# Fitting a minibinder to a lipocalin-like domain

How can one small protein cover a greasy surface while satisfying the charges beside it? This site on a lipocalin-like domain-containing protein from Gammaproteobacteria posed that problem, with methionines and aromatic rings on its strands and loops, and lysines and glutamates nearby.

Target sequence: MRHQLIGLWQLTGMIYPETGQRVPFQEAIAPTIELIVYQDEGTFQFVKHFDGIDTVFDIATQQFSGSNKHAVIEHRQGRWTLEKDRLTEHSESDGKPKRVRILSVNETELIIEEPPKKGIALQMIYTRRSNLMK

Starting binder, 86 residues: EIFEFDSVEEALEFLRKEVESVSDDDDPVAVVQISDDDPNTVKVRVGIKRGDKGFRDRILVIKKDENFKDKLLNLIAHLILLLFRR

A model of the two together, with the target as the first chain:
């Protein structure tokens, strides 16, 4: 499981809580892009930005880069740990760890369950965009 | 109370602005009702609690187009993200 988490992931859908139905996001409707990088050395980065910029993760610099900083809505970085199916993110900007549950991970897809809010734990679908293999 | 849209994309942009205007309360709640009684449009009733300002009803009348069912599912999914992921 740990090796399979390493990569560049893009948010591409969710699971509808009431029915368990997979809902792939349509490109024309989703105005933002969300990316997550998990690296073998135990670091992560998260970026959310408006569609229409090129955002690239540079393995050599370990940083996201893009053509327009004003399009970035959110950026978080820090360290991650894994215990069984429990992934913990320790963000440099947030004193409280974010704990998610890995529902499944493979060569193309990562499904995570986020902490419950108002009694609902959203299940998010990510698509692998890169292995980040050196 | 009643808003007309030519597309799901326009309706979603309206809903995003409505939810984002609830800046002082991190507990917005929505009730969604869908009525498909008209061959050319769908009605989506959305009630959004906005902090201590009470419950606000919006009726969205959206023109149907190709792939309307999938677009409506996406609208509901994005509304769920707006309300529960924050």
């Amino acid at each position: 499981m740990r090796h399979q988490l390493i990569g560049l992931w893009q948010l591409t859908g969710m699971i509808y809580p009431e029915t368990g139905q997979r809902v792939p996001f349509q490109e024309a409707i989703a105005p933002t892009i969300e990316l997550i990088v998990y690296q073998d050395e135990g670091t992560f980065q998260f970026v959310k930005h408006f569609d229409g910029i090129d955002t690239v993760f540079d393995i050599a610099t370990q940083q996201f880069s893009g053509s327009n900083k004003h399009a970035v809505i959110e950026h978080r970085q820090g360290r991650w740990t894994l215990e069984k199916d429990r992934l913990t993110e320790h963000s440099e900007s947030d004193g409280k760890p974010k704990r998610v549950r890995i529902l499944s991970v493979n060569e193309t897809e990562l499904i995570i369950e986020e902490p419950p809010k108002k009694g609902i734990a959203l299940q998010m679908i990510y698509t692998r965009r890169s292995n980040l293999m050196k | 109370e009643i808003f007309e849209f030519d597309s799901v994309e326009e309706a979603l942009e309206f809903l995003r602005k409505e939810v984002e205007s609830v800046s002082d309360d991190d507990d917005p709640v929505a009730v969604v009702q869908i009525s498909d009684d008209d061959p050319n449009t769908v009605k989506v009733r959305v009630g959004i609690k906005r902090g201590d300002k009470g419950f606000r009803d919006r009726i969205l009348v959206i023109k149907k187009d190709e792939n309307f069912k999938d677009k409506l599912l996406n609208l509901i999914a994005h509304l769920i993200l707006l309300l529960f992921r924050r």

The binder's second helix supplied most of the starting interface, while its first helix touched target Ile29. Every structure described here, and every gain, loss or lack of change, was computed rather than measured. Each variant was made from the best design so far.

## 1. E9V+N74S

Binder Glu9 rested on target Ile29. Binder Asn74, in the second helix, hydrogen-bonded to the backbone of target Pro24 and Gln26. The pair was predicted to be deleterious, and the starting design stayed. No reliable bound structure emerged, so neither mutation could be singled out.

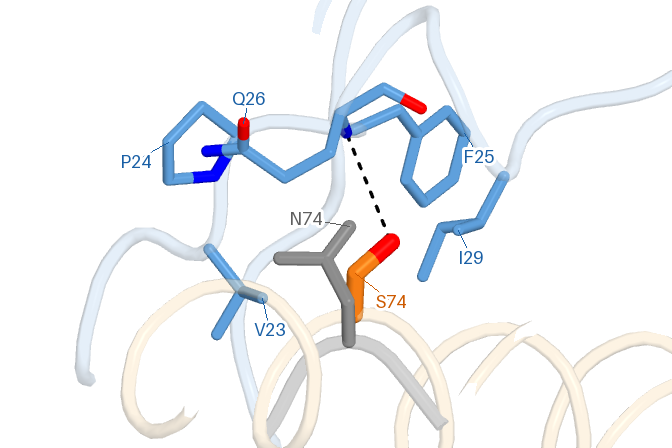
N74S beside target Pro24, Gln26 and Ile29, with the old side chain gray, the new one orange and target residues blue. The close-ups each come from a single predicted structure, whose polar contacts are dashed; the text goes by what most predictions agree on, which may be fewer bonds.

## 2. L12Y+I76L

Binder Leu12, in the first helix, touched target Ile29, and binder Ile76, in the second, met target Tyr16. These mutations were expected to enhance affinity and were carried forward. The tyrosine reached target Ala30 as well as Ile29, while the leucine kept its predecessor's contact. The broader ring may have covered this nonpolar loop better, although either mutation could have contributed.

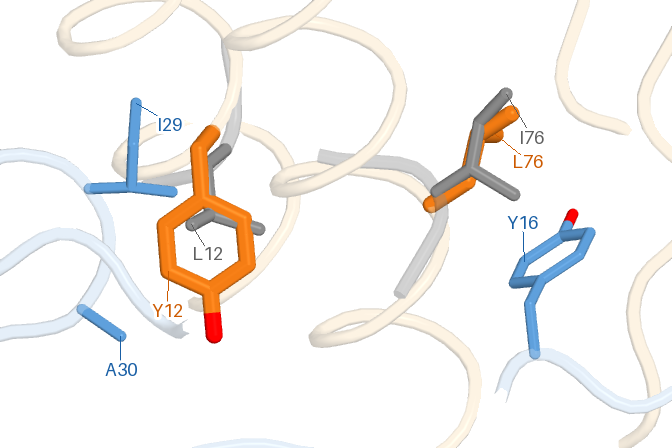
L12Y+I76L with target Tyr16, Ile29 and Ala30.

## 3. V29D+L73W+H78L+L81D

Val29, on the binder's second strand, touched target Lys118. Along its second helix, Leu73 met target Tyr16 and Val23, His78 met target Phe25 and Ala30, and Leu81 met target Met14, Phe25 and Met124. The combination was predicted to be strongly deleterious and gave no dependable complex. Burying aspartate among methionines and a phenylalanine is costly, making L81D a plausible but unproven cause.

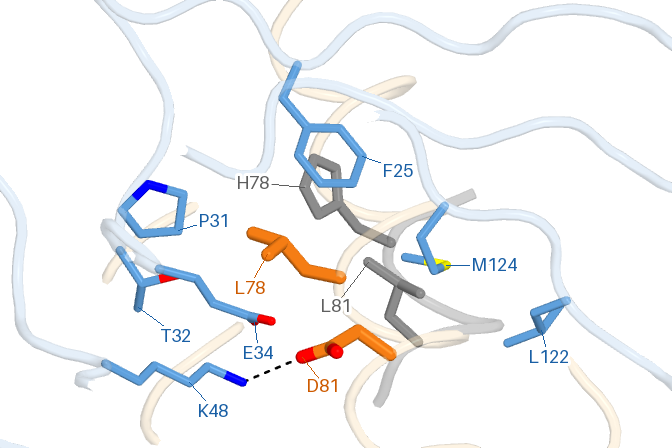
H78L+L81D near target Phe25, Leu122 and Met124.

## 4. N74S+H78R+I80L

Binder Asn74 and His78 lay along the target's stretch from Pro24 to Ala30, while binder Ile80 touched target Tyr16, Pro17 and Leu122. Replacing all three was expected to reduce affinity sharply. The binder could not be placed with confidence, leaving no contacts to explain why.

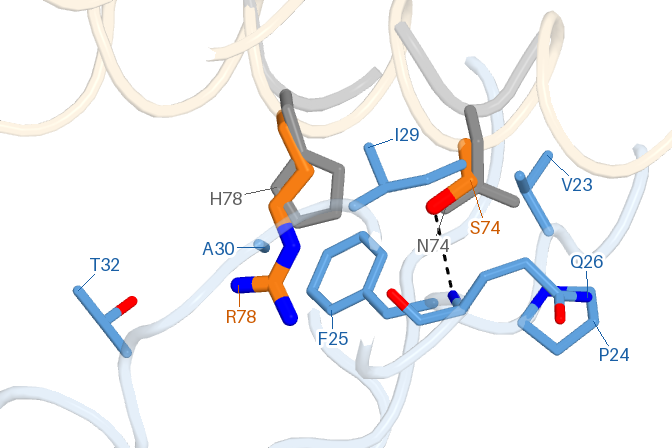
N74S+H78R near target Phe25, Gln26 and Ala30.

## 5. D27E+L76D

Asp27, in a binder loop, formed a salt bridge with target Lys118, and binder Leu76 leaned on target Tyr16. This variant was predicted to be deleterious. The glutamate touched the lysine without the bridge, and the new aspartate hydrogen-bonded to the tyrosine. That bond perhaps failed to repay the lost ion pair and the cost of stripping water from a carboxylate.

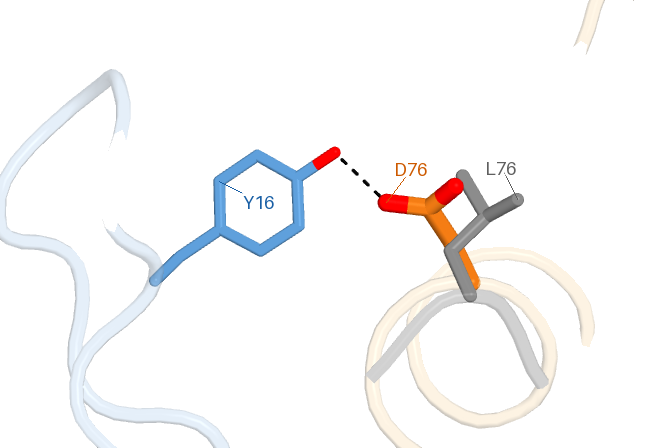
L76D beside target Tyr16.

## 6. Y12P+K71G+N74I

Binder Tyr12, Lys71 and Asn74 all touched target Ile29, with the asparagine also bonding to the target's backbone. A large reduction in affinity was predicted, with no convincing bound arrangement. Proline and glycine tend to destabilize helices, and isoleucine's side chain cannot hydrogen-bond, so both fold and interface may have suffered.

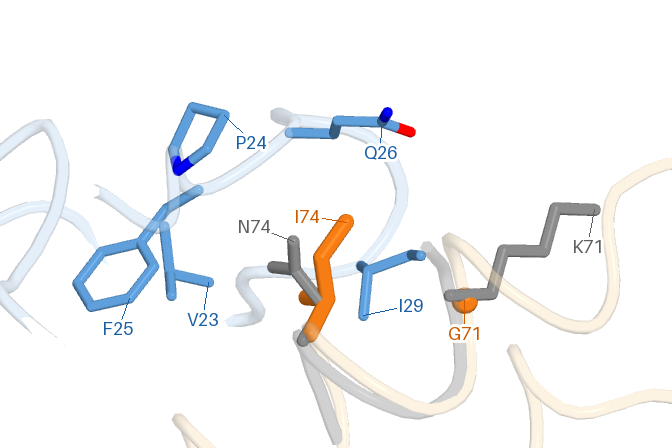
K71G+N74I near target Pro24, Gln26 and Ile29.

## 7. A30F+N74S+H78R+I80L

The mutations of variant 4 returned, alongside a change at binder Ala30, a strand residue with no lasting target contact. Binder Asn74 and His78 had both touched target Phe25, and binder Ile80 had met target Tyr16, Pro17 and Leu122. The set was predicted to be strongly beneficial and became the best design so far.

Binder Ser74 kept the backbone hydrogen bond to target Gln26, binder Arg78 added one to target Ala30, and binder Leu80 exchanged target Leu122 for Met14. Elsewhere, the binder's Asp24, Asp25 and Pro28 engaged target Lys117.

Only A30F separated this variant from variant 4, so it made the difference in this background. Yet the phenylalanine made no steady target contact. It may have improved the binder's internal packing, positioning the helix and loop together.

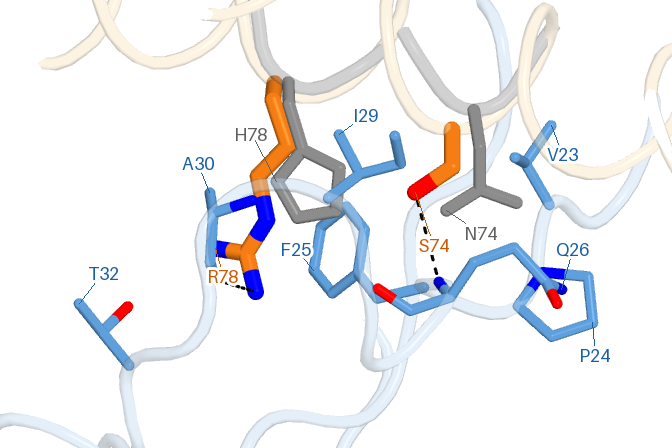
N74S+H78R with target Phe25, Gln26, Ile29 and Ala30.

## 8. V8I+V22I

Binder Val8, in the first helix, only grazed target Ile29, and binder Val22 sat in a loop off the interface. Enlarging both was expected to reduce affinity. Binder Ile8 did settle against target Ile29, so the contacts did not explain the loss.

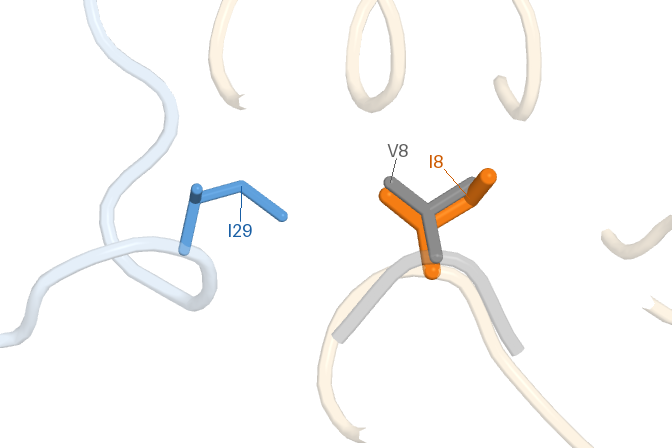
V8I beside target Ile29.

## 9. V8I+V29E+I34V

Binder Val8 brushed target Ile29, while the binder's strand residues Val29 and Ile34 had no steady target partner at this stage. Together the mutations were predicted to be highly deleterious. Binder Ile8 met target Ile29, the glutamate found no partner, and binder Asp24 and Asp27 lost their salt bridges to target Lys117 and Lys118. Altered internal packing may have shifted the acidic loop.

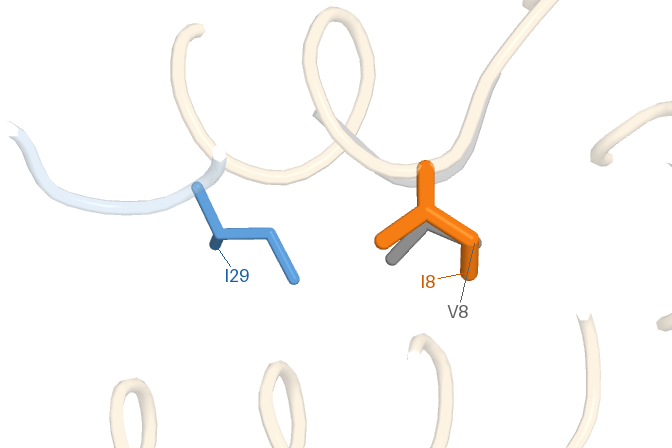
V8I shown with target Ile29.

## 10. I34V+L72I

Neither binder Ile34 nor Leu72, in the second helix, consistently touched the target. These substitutions were expected to reduce affinity greatly. The new side chains also stayed off the interface, but binder Asp25, Asp27 and Pro28 lost interactions with the two target lysines, suggesting an effect transmitted through the fold.

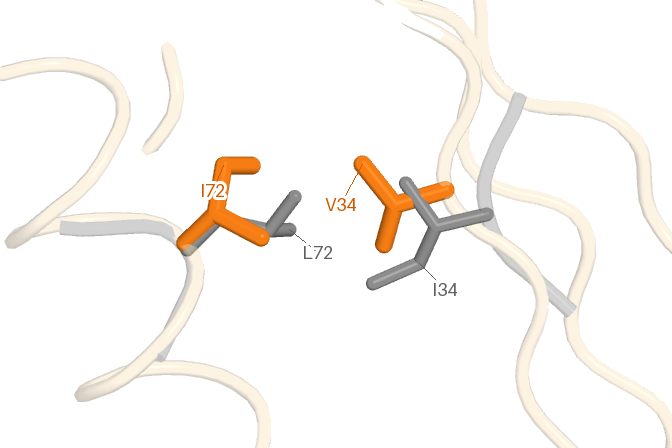
I34V+L72I, with no target residue close enough to draw.

## 11. Y12F+V22I+F68W

Binder Tyr12 covered target Ile29 and Ala30, whereas binder Val22 and Phe68 lacked steady target contacts. The predicted effect was severely deleterious. Phenylalanine preserved the tyrosine's contacts, but binder Asp25 and Pro28 let go of target Lys117. Either the missing hydroxyl or extra bulk within the binder could have been responsible.

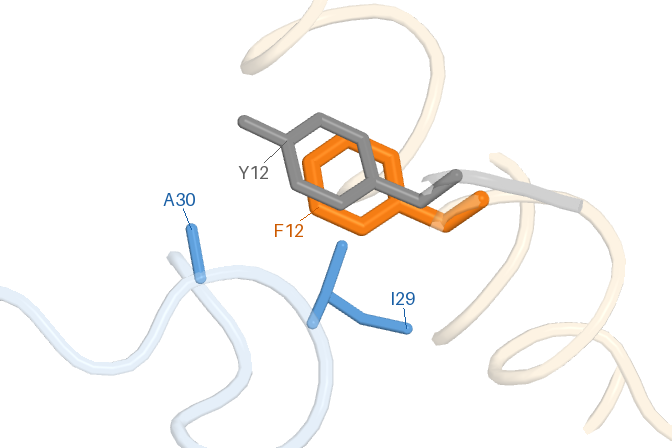
Y12F beside target Ile29 and Ala30.

## 12. P28V+L76M+L83A

Binder Pro28 lay against target Lys117 and Lys118, binder Leu76 met target Tyr16, and the backbone of binder Leu83 bonded to target Lys117. Affinity was expected to fall steeply. Methionine retained the tyrosine contact, but the valine and alanine disengaged, and binder Asp24 lost its salt bridge. Proline's rigidity may have helped hold the loop in place.

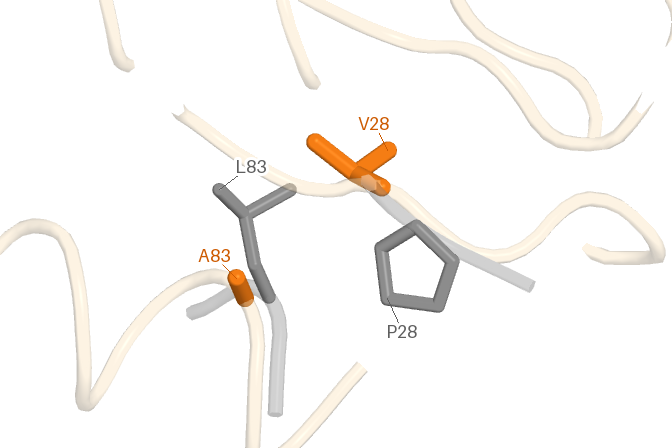
P28V+L83A, with the old binder laid onto the new pose and no target residue near enough to draw.

## 13. V19I+L72I

Binder Val19 and Leu72, one in each helix, made no regular contact with the target. This pair was predicted to be strongly deleterious. Neither isoleucine joined the interface, yet binder Asp24, Asp25 and Pro28 lost interactions with target Lys117. As in variant 10, which shared L72I, a changed side-chain shape may have disturbed the loop's support.

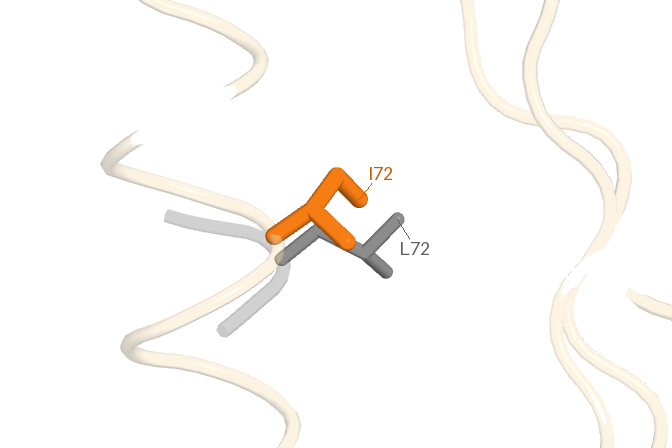
L72I, with no target residue within drawing range.

## 14. S23D+V29E+V31N

Ser23 in the binder's loop and Val29 and Val31 on the following strand had no steady target partners. Making them more polar was predicted to be beneficial, and all three mutations were kept. Binder Glu29 formed a salt bridge with target Lys118, while the other two stayed out of contact. Better charge pairing was a likely reason, though V29E had made no such bridge in variant 9, so its surroundings seemed to matter.

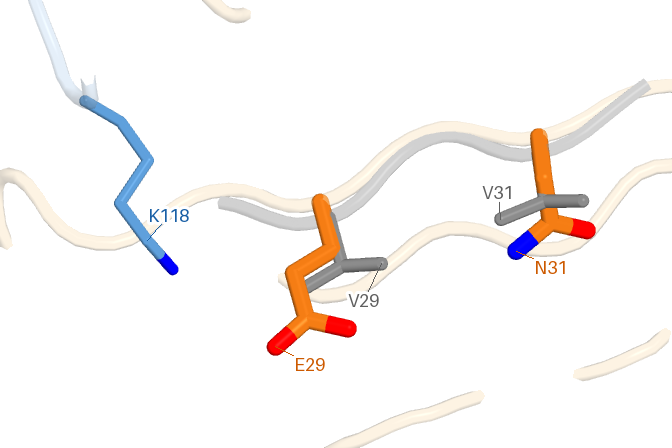
V29E+V31N with target Lys118.

## 15. E9D+L80I+L83Y+F84V

Binder Glu9 touched target Ala28, and binder Leu80 covered target Met14, Tyr16 and Pro17. Farther along, binder Leu83 bonded to target Lys117, and binder Phe84 nestled against target Lys118, Ile120 and Leu122. The changes were expected to reduce affinity substantially. The aspartate moved to target Ile29, the tyrosine met target Lys118, and the isoleucine lost target Met14. Valine still reached target Ile120 and Leu122, but probably filled that space less well than a ring.

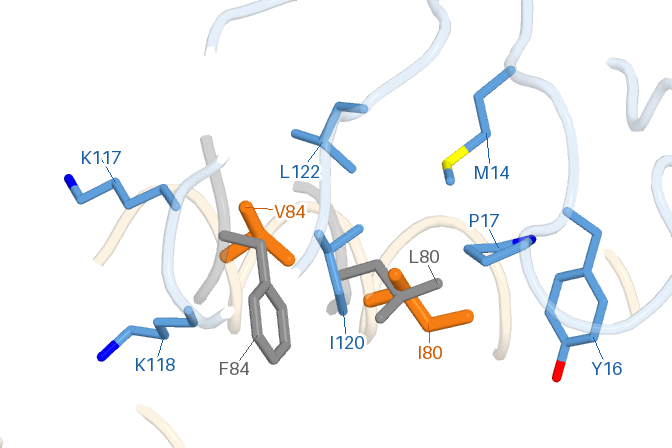
L80I+F84V with target Met14, Tyr16, Ile120 and Leu122.

## 16. S74G+L81A+L83S+F84W

Binder Ser74 and Leu83 hydrogen-bonded to target Gln26 and Lys117, respectively. Binder Leu81 and Phe84 covered nonpolar surface that included target Met14 and Leu122. The variant was predicted to be highly deleterious, and its placement was uncertain. Shrinking three helix residues may have removed both packing and helical stability.

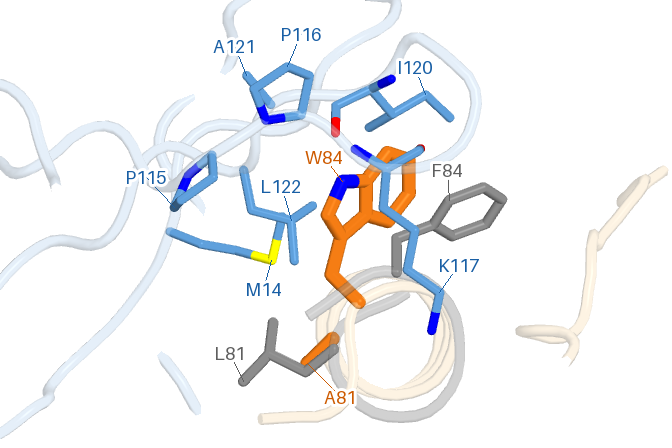
L81A+F84W laid onto the earlier design's pose, near target Met14, Ile120 and Leu122.

## 17. E13D+L75A+R78Q+F84W

Binder Glu13 had no steady target contact, and binder Leu75 skimmed target Ile29. Binder Arg78 lay on target Phe25 and Ala30, and binder Phe84 on target Lys118, Ile120 and Leu122. Reduced affinity was expected. Tryptophan added backbone hydrogen bonds to target Lys117 and Ile120, but glutamine missed target Ala30, and binder Asp24 lost its salt bridge. Those losses may have outweighed the gains.

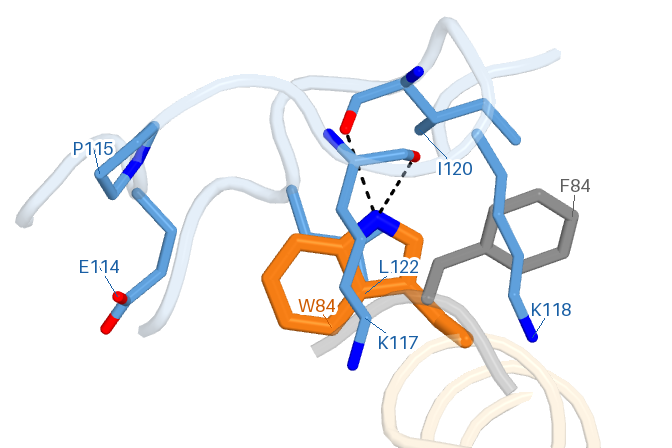
F84W among target Glu114, Lys117, Ile120 and Leu122.

## 18. D26E+D27A+S74E+F84E

Binder Asp26 scarcely reached target Lys117, while binder Asp27 paired with target Lys118. Binder Ser74 bonded to target Gln26, and binder Phe84 covered target Ile120 and Leu122. This set was predicted to be strongly deleterious. Both helix glutamates made hydrogen bonds, but both mutated loop residues lost contact. The added bonds probably could not offset losing a salt bridge and placing a charge against nonpolar side chains.

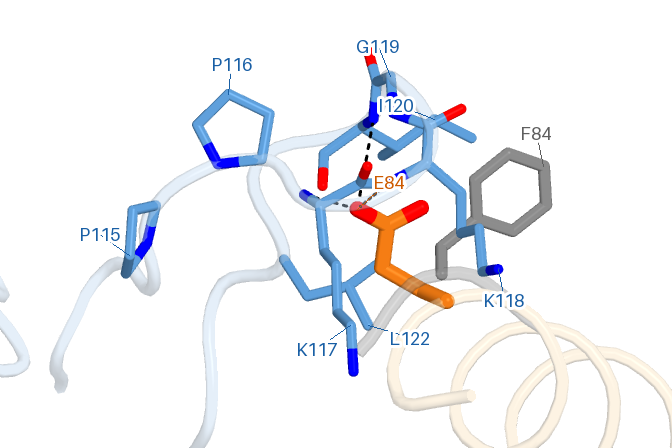
F84E among target Lys117, Lys118, Ile120 and Leu122.

## 19. Y12Q+D24K

Binder Tyr12 rested on target Ile29 and Ala30, and binder Asp24 paired with target Lys117. The mutations were expected to reduce affinity sharply, and no trustworthy complex was obtained. Removing the ring and setting lysine against lysine could each have contributed.

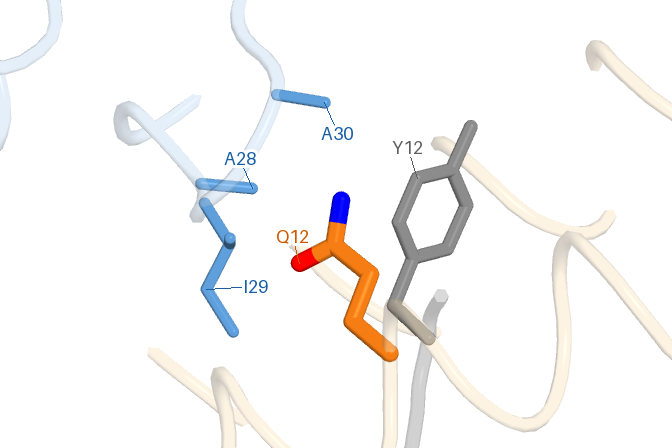
Y12Q near target Ala28, Ile29 and Ala30.

## What this target wants from a binder

The best design overall was variant 14, which carried L12Y+I76L, A30F+N74S+H78R+I80L and S23D+V29E+V31N. Its interface was modelled with confidence, and its predicted affinity far exceeded that of the start.

Final sequence: EIFEFDSVEEAYEFLRKEVESVDDDDDPEFNVQISDDDPNTVKVRVGIKRGDKGFRDRILVIKKDENFKDKLLSLLARLLLLLFRR

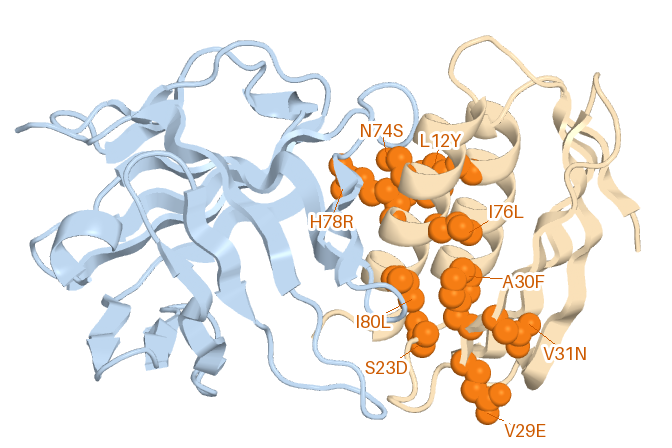
The final complex, with the target pale blue, the binder pale orange and side chains that differ from the start as orange spheres.

The predictions favored a nonpolar helix face, with binder Leu76, Ala77, Leu80, Leu81 and Phe84 covering target Met14, Tyr16, Phe25, Ile120, Leu122 and Met124. Along the target's loop from Gln26 to Ala30, they favored binder Tyr12 for its ring and, when accompanied by binder Phe30, a small hydrogen-bonding Ser74 and a long Arg78. Complementary charges completed the interface: binder Asp24, Asp27 and Glu29 paired with target Lys117 and Lys118, and binder Arg85 with target Glu34 and Glu114.

The predictions disfavored variants that put acids on the nonpolar face, introduced helix breakers, or replaced binder Asp24, Asp27 or Pro28, although these changes always came with others. Even conservative swaps off the interface, as at binder Ile34 and Leu72, accompanied lost loop contacts, suggesting that the packing behind the interface deserves as much care as the interface itself.